Designing a minibinder against a Thermotoga FlgN family protein

The helices of this FlgN family protein from Thermotoga present hydrophobic side chains interspersed with charged and polar ones. A binder must cover the greasy surface without stranding those polar groups away from both water and a partner. Here an 81-residue minibinder lays its first and third helices against the site.

Target sequence: MREELKRVLTEKIRLMENMRNLLEEELEAIVNKDFERLESILPHIEELSVSMETCNEILKSSLESHGNGTKLIDLLEIYKDDEEMLSELRSFFETLNKLVFEIEKLKQAIGFHLNYIDFVFNLQRNELTYNRNGSFDRDGPSMFTGRS

Starting binder: MTKIQKIAKILFFQAKILDKHIFAYIDFDSELGKKIKKAADEANKLEDQWAMNGFKGPPPEELKEALKKLRDLLKEYFKKL

Folding the sequences together gives this model.
């Protein structure tokens, strides 16, 4: 129980750090308008996300073994006399917090690029006006071209 | 759909997928967690509506406000950890 939990926490920390690195590369590609690089990074993020999801299921199972409805924050009290486990939990929370901020940065960059890129494109198309009612195309969001 | 629009769609969808890794650690029974759930549901609804229109035009102002609200709540939640 303790050893499996520690192993899963260490693995999740590693996966989250790898995700942070990939997201920073993606943010850099957005800033540099390197769309080819953006496309090349996408499969790596997807693969890592799958690994993170598998790790989440193992962590969820490990939490349930500590009592029904046990949350990750509850482990700080459960292991309050275990300095090694507390250090691992603090490292996990610190890494999680950094990942949250990284995803927030990505959402802000996407929000900016959706507004800015689409706005510039509409100006080039219309020149003087954009019309809120001009969007009747039926292509749909599922027209993802993906390279697989 | 232009190349820029396709890339923006991919990035936006990817950010939505990454949210599930965040939500795995939220206690939705807490007061703040309940607010996050409600804000996430609102943002998802507006997002789906914009996606049904093919991401055409600027994002709706209501969607931008909903995403900002959700982001602020998530920031508050994880600041306490």

Nothing here is measured in a lab: the structures and the effect of each mutation are computed predictions. Mutations always refer to the binder, and each variant is built on and compared with the running best, initially the starting design.

1. For I10L/H21K/K64M, the prediction is much weaker binding. Originally, binder Ile10 rests on target Leu42, binder His21 hydrogen-bonds to target Ser49 and Asn56, and binder Lys64 has no steady partner. The variant cannot be placed reliably on the target, so contacts cannot apportion the blame.

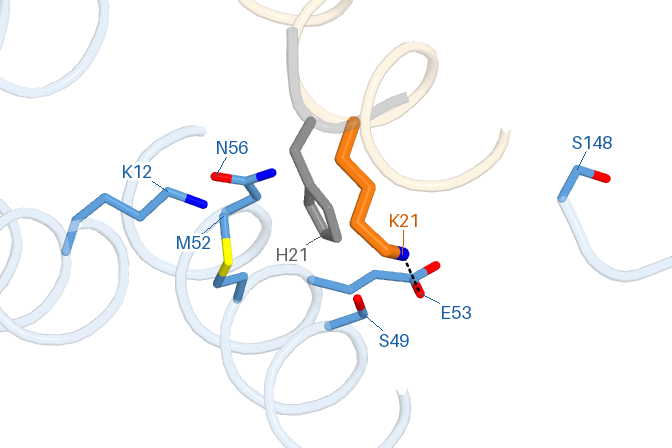
H21K with target Lys12, Ser49, Glu53 and Asn56, showing the old side chain in gray, the new in orange and target residues in blue. In every panel, a dashed line is a polar contact in that particular model; the text follows the consensus of the predictions, so the two can differ.

2. If F12L/A15G is applied, predicted binding stays about flat. Both helix 1 side chains shrink: position 12 loses target Ile110, and position 15 now only grazes target Lys107. Binder Ile22 gains target Leu99, which may compensate. The starting design stays.

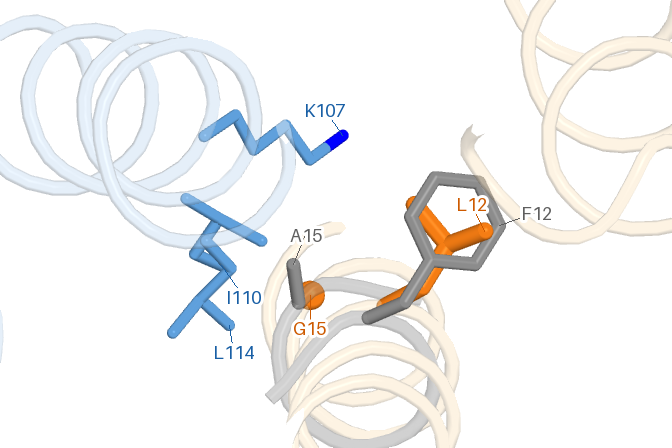
F12L/A15G beside target Lys107, Ile110 and Leu114.

3. In the model, I7Y appears roughly neutral. The tyrosine keeps isoleucine's contact with target Phe35 and adds a hydrogen bond to target Glu39 as the binder shifts. That bond may merely replace bonds to water, and the mutation is not kept.

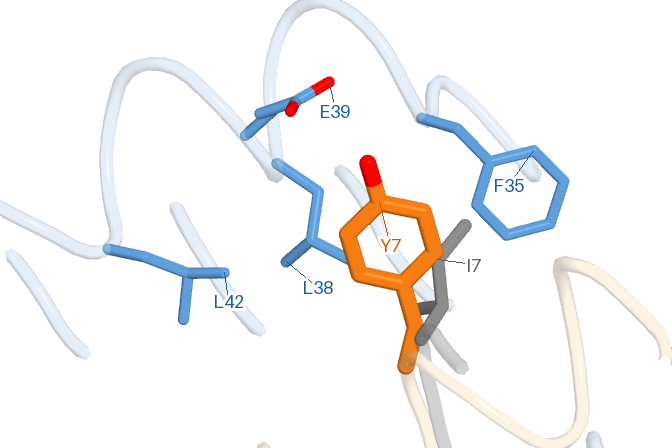
I7Y among target Phe35, Leu38, Glu39 and Leu42.

4. If F12M/L67W/K75Q is made, the binder is expected to bind far better. On helix 3, Leu67 has no steady partner, whereas Trp67 lies against target Lys107 and Gln108, plausibly because a broad ring can cover their side-chain carbons. Binder Met12 keeps target Ile110 and adds Lys107, while binder Gln75 brushes target Asn97. The binder shifts, giving up contacts with target Leu42 and Leu114. No mutation can be credited alone, and all three enter the running best.

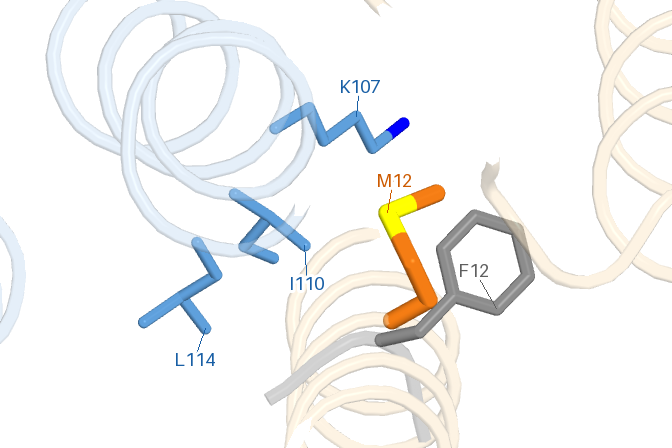
F12M beside target Lys107, Ile110 and Leu114.

5. For L18A/L81V, the predicted call is reduced binding. Binder Leu18, on helix 1, sits among target Met19, Leu23 and Ile103, and alanine no longer reaches Leu23. At the binder's tail, Val81 keeps target Leu76 and Phe93 but trades Ile73 for Arg90. Either loss of hydrophobic contact could be responsible.

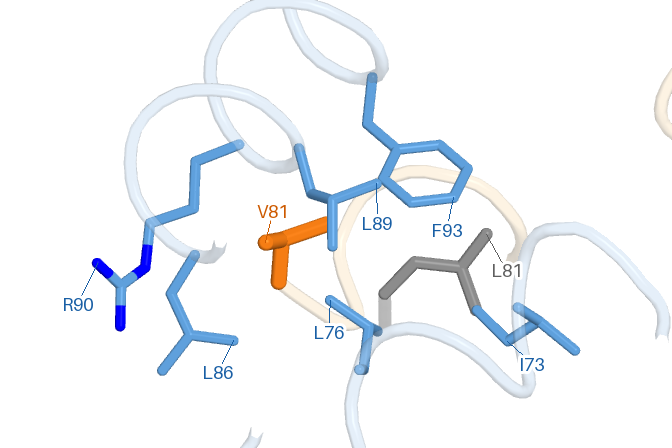
L81V among target Ile73, Leu76, Arg90 and Phe93.

6. With K3I/L18M applied, computed binding goes down. Binder Met18 also misses target Leu23, suggesting that leucine's branched shape suits this patch. However, binder position 3 loses a faint contact with target Glu39 too, so the cause is not isolated.

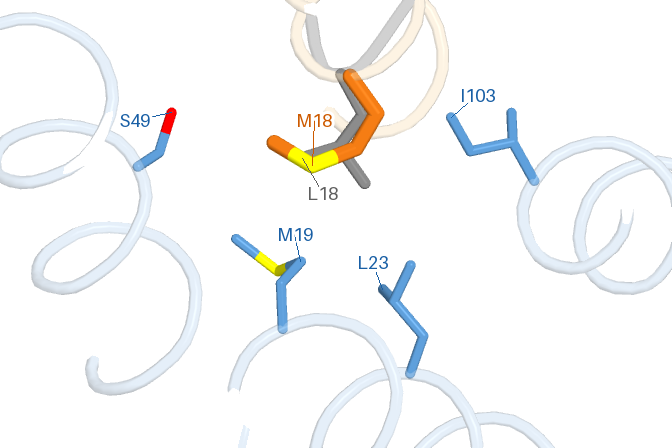
L18M among target Met19, Leu23 and Ile103.

7. As modelled, L18K appears to compromise binding. The lysine leaves the target's hydrophobic patch and ends up near target Lys107 and Arg132, both positive like itself. The binder shifts, and its Ile7 loses target Phe35. Lost burial and charge repulsion probably both contribute.

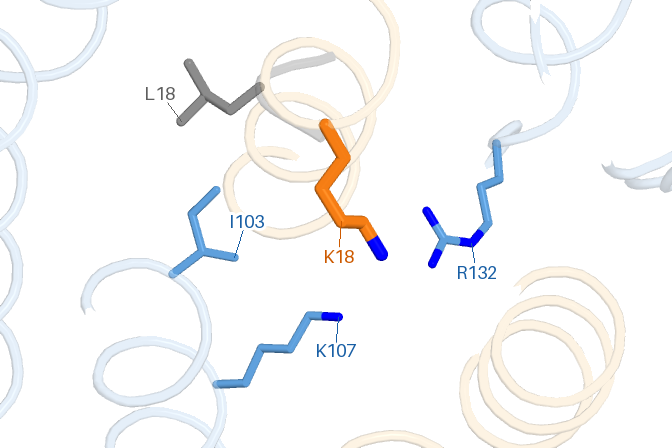
L18K with target Ile103, Lys107 and Arg132, the old binder overlaid on the new pose.

8. If P58S is made, the binder is predicted to bind about equally well. The loop proline touches target Tyr116, whereas serine only skims target Gly111. The proline's contact seems to matter little, and the running best is unchanged.

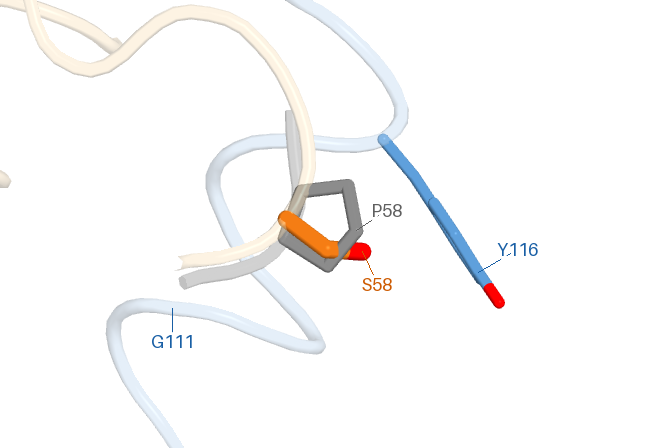
P58S with target Gly111 and Tyr116, the old binder overlaid on the new pose.

9. For Q14F/W67Y/L74V, the prediction is a large loss of binding. Binder Phe14 keeps target Ile45 but also meets Glu46, placing a nonpolar ring beside a charge. Binder Tyr67 holds target Lys107 but loses Gln108, while binder position 74 still touches target Val100. Smaller side chains on helix 3 may cover the target less well, though the effects cannot be separated.

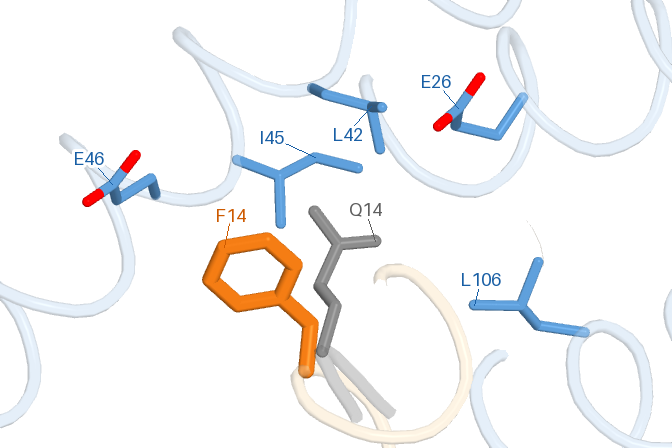
Q14F among target Leu42, Ile45 and Glu46.

10. If L74I is applied, predicted binding falls. Both isomers touch target Val100 from helix 3, and binder Arg71 even gains target Phe101, so the contacts do not explain the result. Isoleucine branches closer to the backbone and may fit this helix less comfortably.

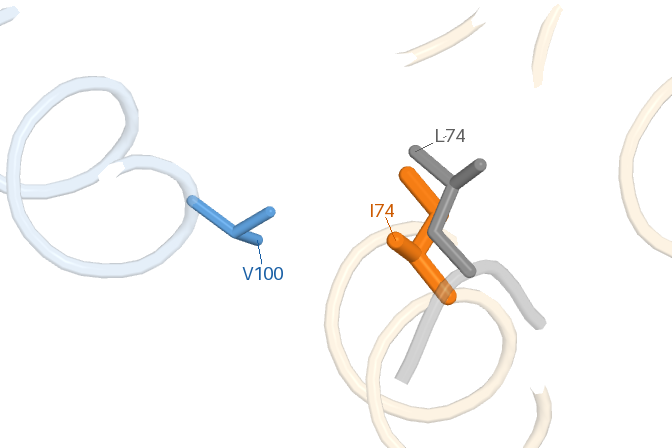
L74I beside target Val100.

11. In the model, I17V/W67F/K68W appears to weaken binding severely. Binder Val17 loses a marginal contact with target Ser49. Binder Phe67 keeps target Lys107 but exchanges Gln108 for Glu104, and binder position 68 moves its light touch from Glu104 to Gln108. Salt bridges also vanish between binder Glu47 and target Lys107, and between binder Arg71 and target Glu104. These losses may outweigh the hydrophobic contacts gained along helix 1.

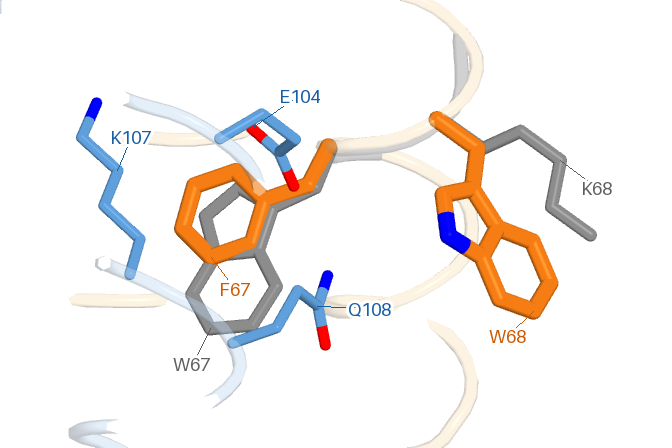
W67F/K68W with target Glu104, Lys107 and Gln108, the old binder overlaid on the new pose.

12. If L18V/E47Q is made, the binder is expected to bind worse. Binder Val18 retains leucine's partners and adds target Leu99 as the pose moves. On helix 2, neutral Gln47 gives up the salt bridge to target Lys107. Binder Trp67 also loses target Gln108, and binder Arg71 its bridge to target Glu104. The cost may lie in these losses, which either mutation could cause.

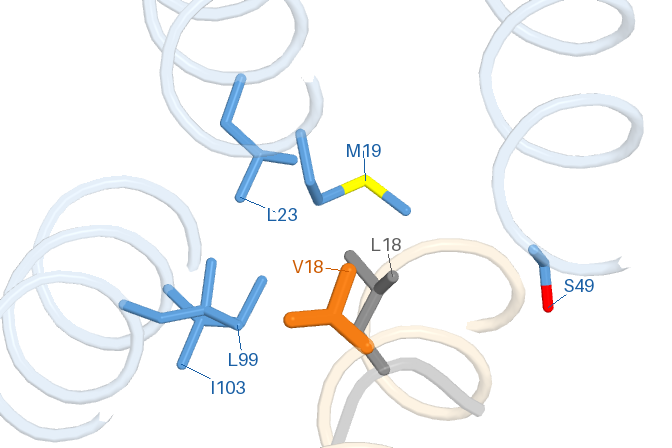
L18V among target Met19, Leu23, Leu99 and Ile103.

13. For R71M, the predicted call is weaker binding. Methionine still lies against target Glu104 but cannot form arginine's salt bridge. As the only mutation, it suggests that a positive charge is useful on this part of helix 3.

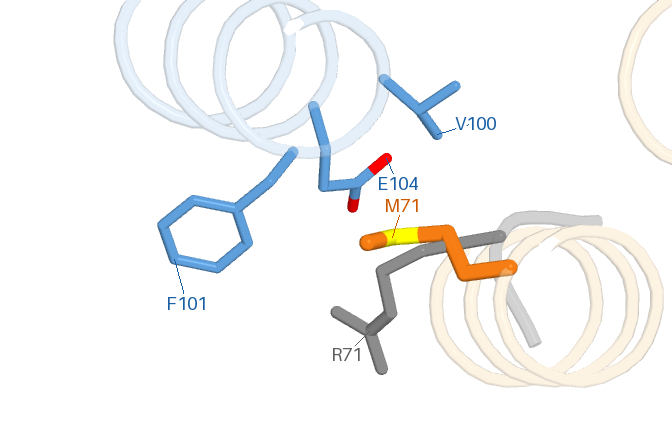
R71M beside target Val100, Phe101 and Glu104.

14. With H21D applied, computed binding goes up. Histidine hydrogen-bonds to target Ser49 and rests against Met52 and Glu53, whereas aspartate forms a salt bridge with target Lys12 and a hydrogen bond with Asn56. Charge pairing is the likely benefit, which would also fit the poor showing of the variant containing H21K. Asp21 joins the running best.

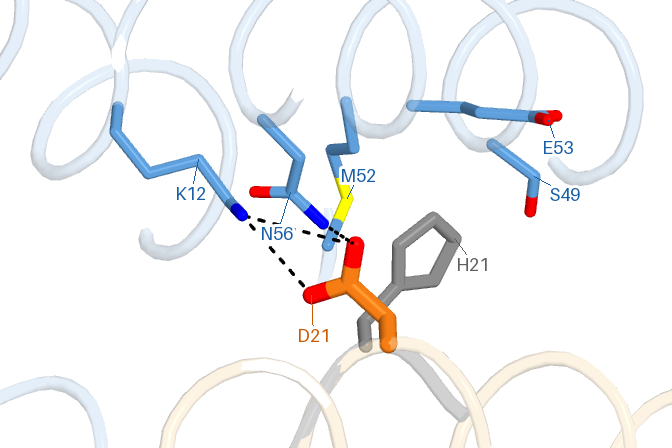
H21D among target Lys12, Ser49, Met52, Glu53 and Asn56.

15. As modelled, P58E/R71K appears to boost binding. Binder Glu58, like the proline, only skims target Gly111, and adds glancing contacts with Phe112 and Asn115. Binder Lys71 lacks arginine's salt bridge but lies along target Val100, Phe101 and Glu104, and binder Gln75 gains a hydrogen bond to target Asn97. Unlike methionine, lysine may supply packing while keeping a positive charge near Glu104. Neither mutation is tested alone, and both are carried forward.

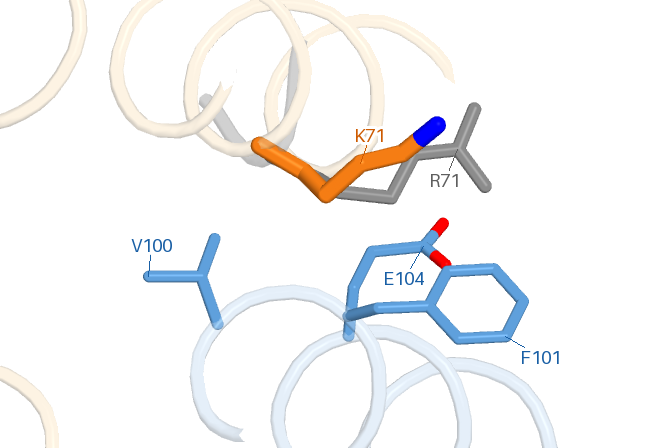
R71K beside target Val100, Phe101 and Glu104.

16. If I4K/I7L is made, the binder is predicted to bind about as well as before. Binder Lys4 leaves target Phe35 but gains a hydrogen bond to Asn115 and a salt bridge to Asp118. Binder Leu7 keeps target Phe35 and adds Leu38, while binder Leu11 loses target Ile30 in the shifted pose. Gains and losses seem to cancel, and neither mutation is kept.

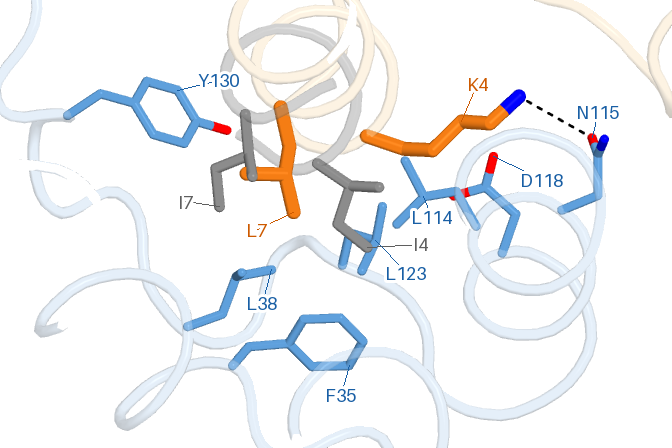
I4K/I7L among target Phe35, Leu38, Leu114, Asn115 and Asp118.

17. For D19L/L70Y, the prediction is far weaker binding. Binder position 19 exchanges its salt bridge to target Lys107 for hydrophobic contact with Ile103, while position 70 only grazes Lys107 either way. Binder Lys64 and Gln75 lose hydrogen bonds to target Gln108 and Asn97, respectively. The missing charge pair is a plausible cause, but the bulky tyrosine could also disturb helix 3.

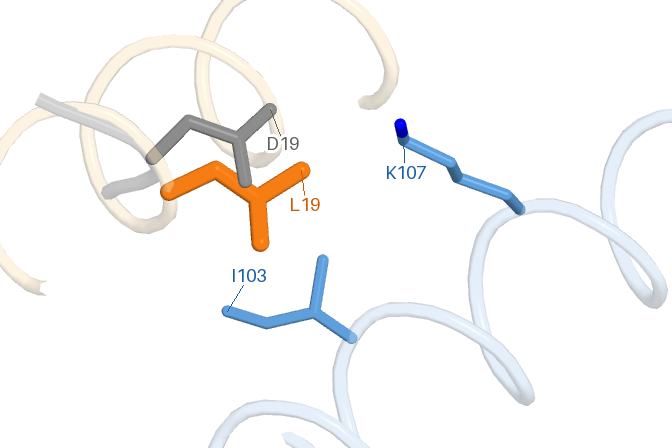
D19L beside target Ile103 and Lys107.

The best design overall is variant 15, which carries F12M/H21D/P58E/L67W/R71K/K75Q. It is predicted to bind far better than the start, and its interface is modelled with confidence.

Final binder: MTKIQKIAKILMFQAKILDKDIFAYIDFDSELGKKIKKAADEANKLEDQWAMNGFKGEPPEELKEAWKKLKDLLQEYFKKL

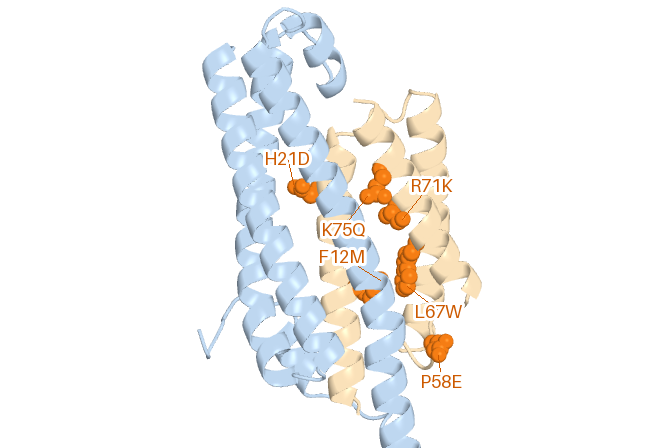
The final complex, with the target pale blue, the binder pale orange and side chains that differ from the start as orange spheres.

The predictions favor a hydrophobic stripe along binder helix 1: Ile7 on target Phe35, Leu11 on target Ile30, Leu38 and Ile110, and Leu18 among target Met19, Leu23 and Ile103. Binder Ile22, Tyr25 and Phe78 extend this surface, although, like Leu11, they are never varied. Beside the stripe, acidic residues suit the target's lysines, with binder Asp21 facing Lys12 and Asp19 facing Lys107. The evidence is cleanest for Asp21.

On helix 3, the predictions favor Trp67 against target Lys107 and Gln108, a positive side chain at 71 near target Glu104, and Leu74 on target Val100, with binder Gln75 bonding to target Asn97. Support for Trp67 and Gln75 comes only from combined mutations. Avoid lysine at binder position 18, methionine at 71 and isoleucine at 74, and be wary of otherwise replacing Leu18, shrinking the ring at 67 or removing the acids at 19 and 47. Added polar contacts at binder positions 4 and 7 bring no clear predicted gain.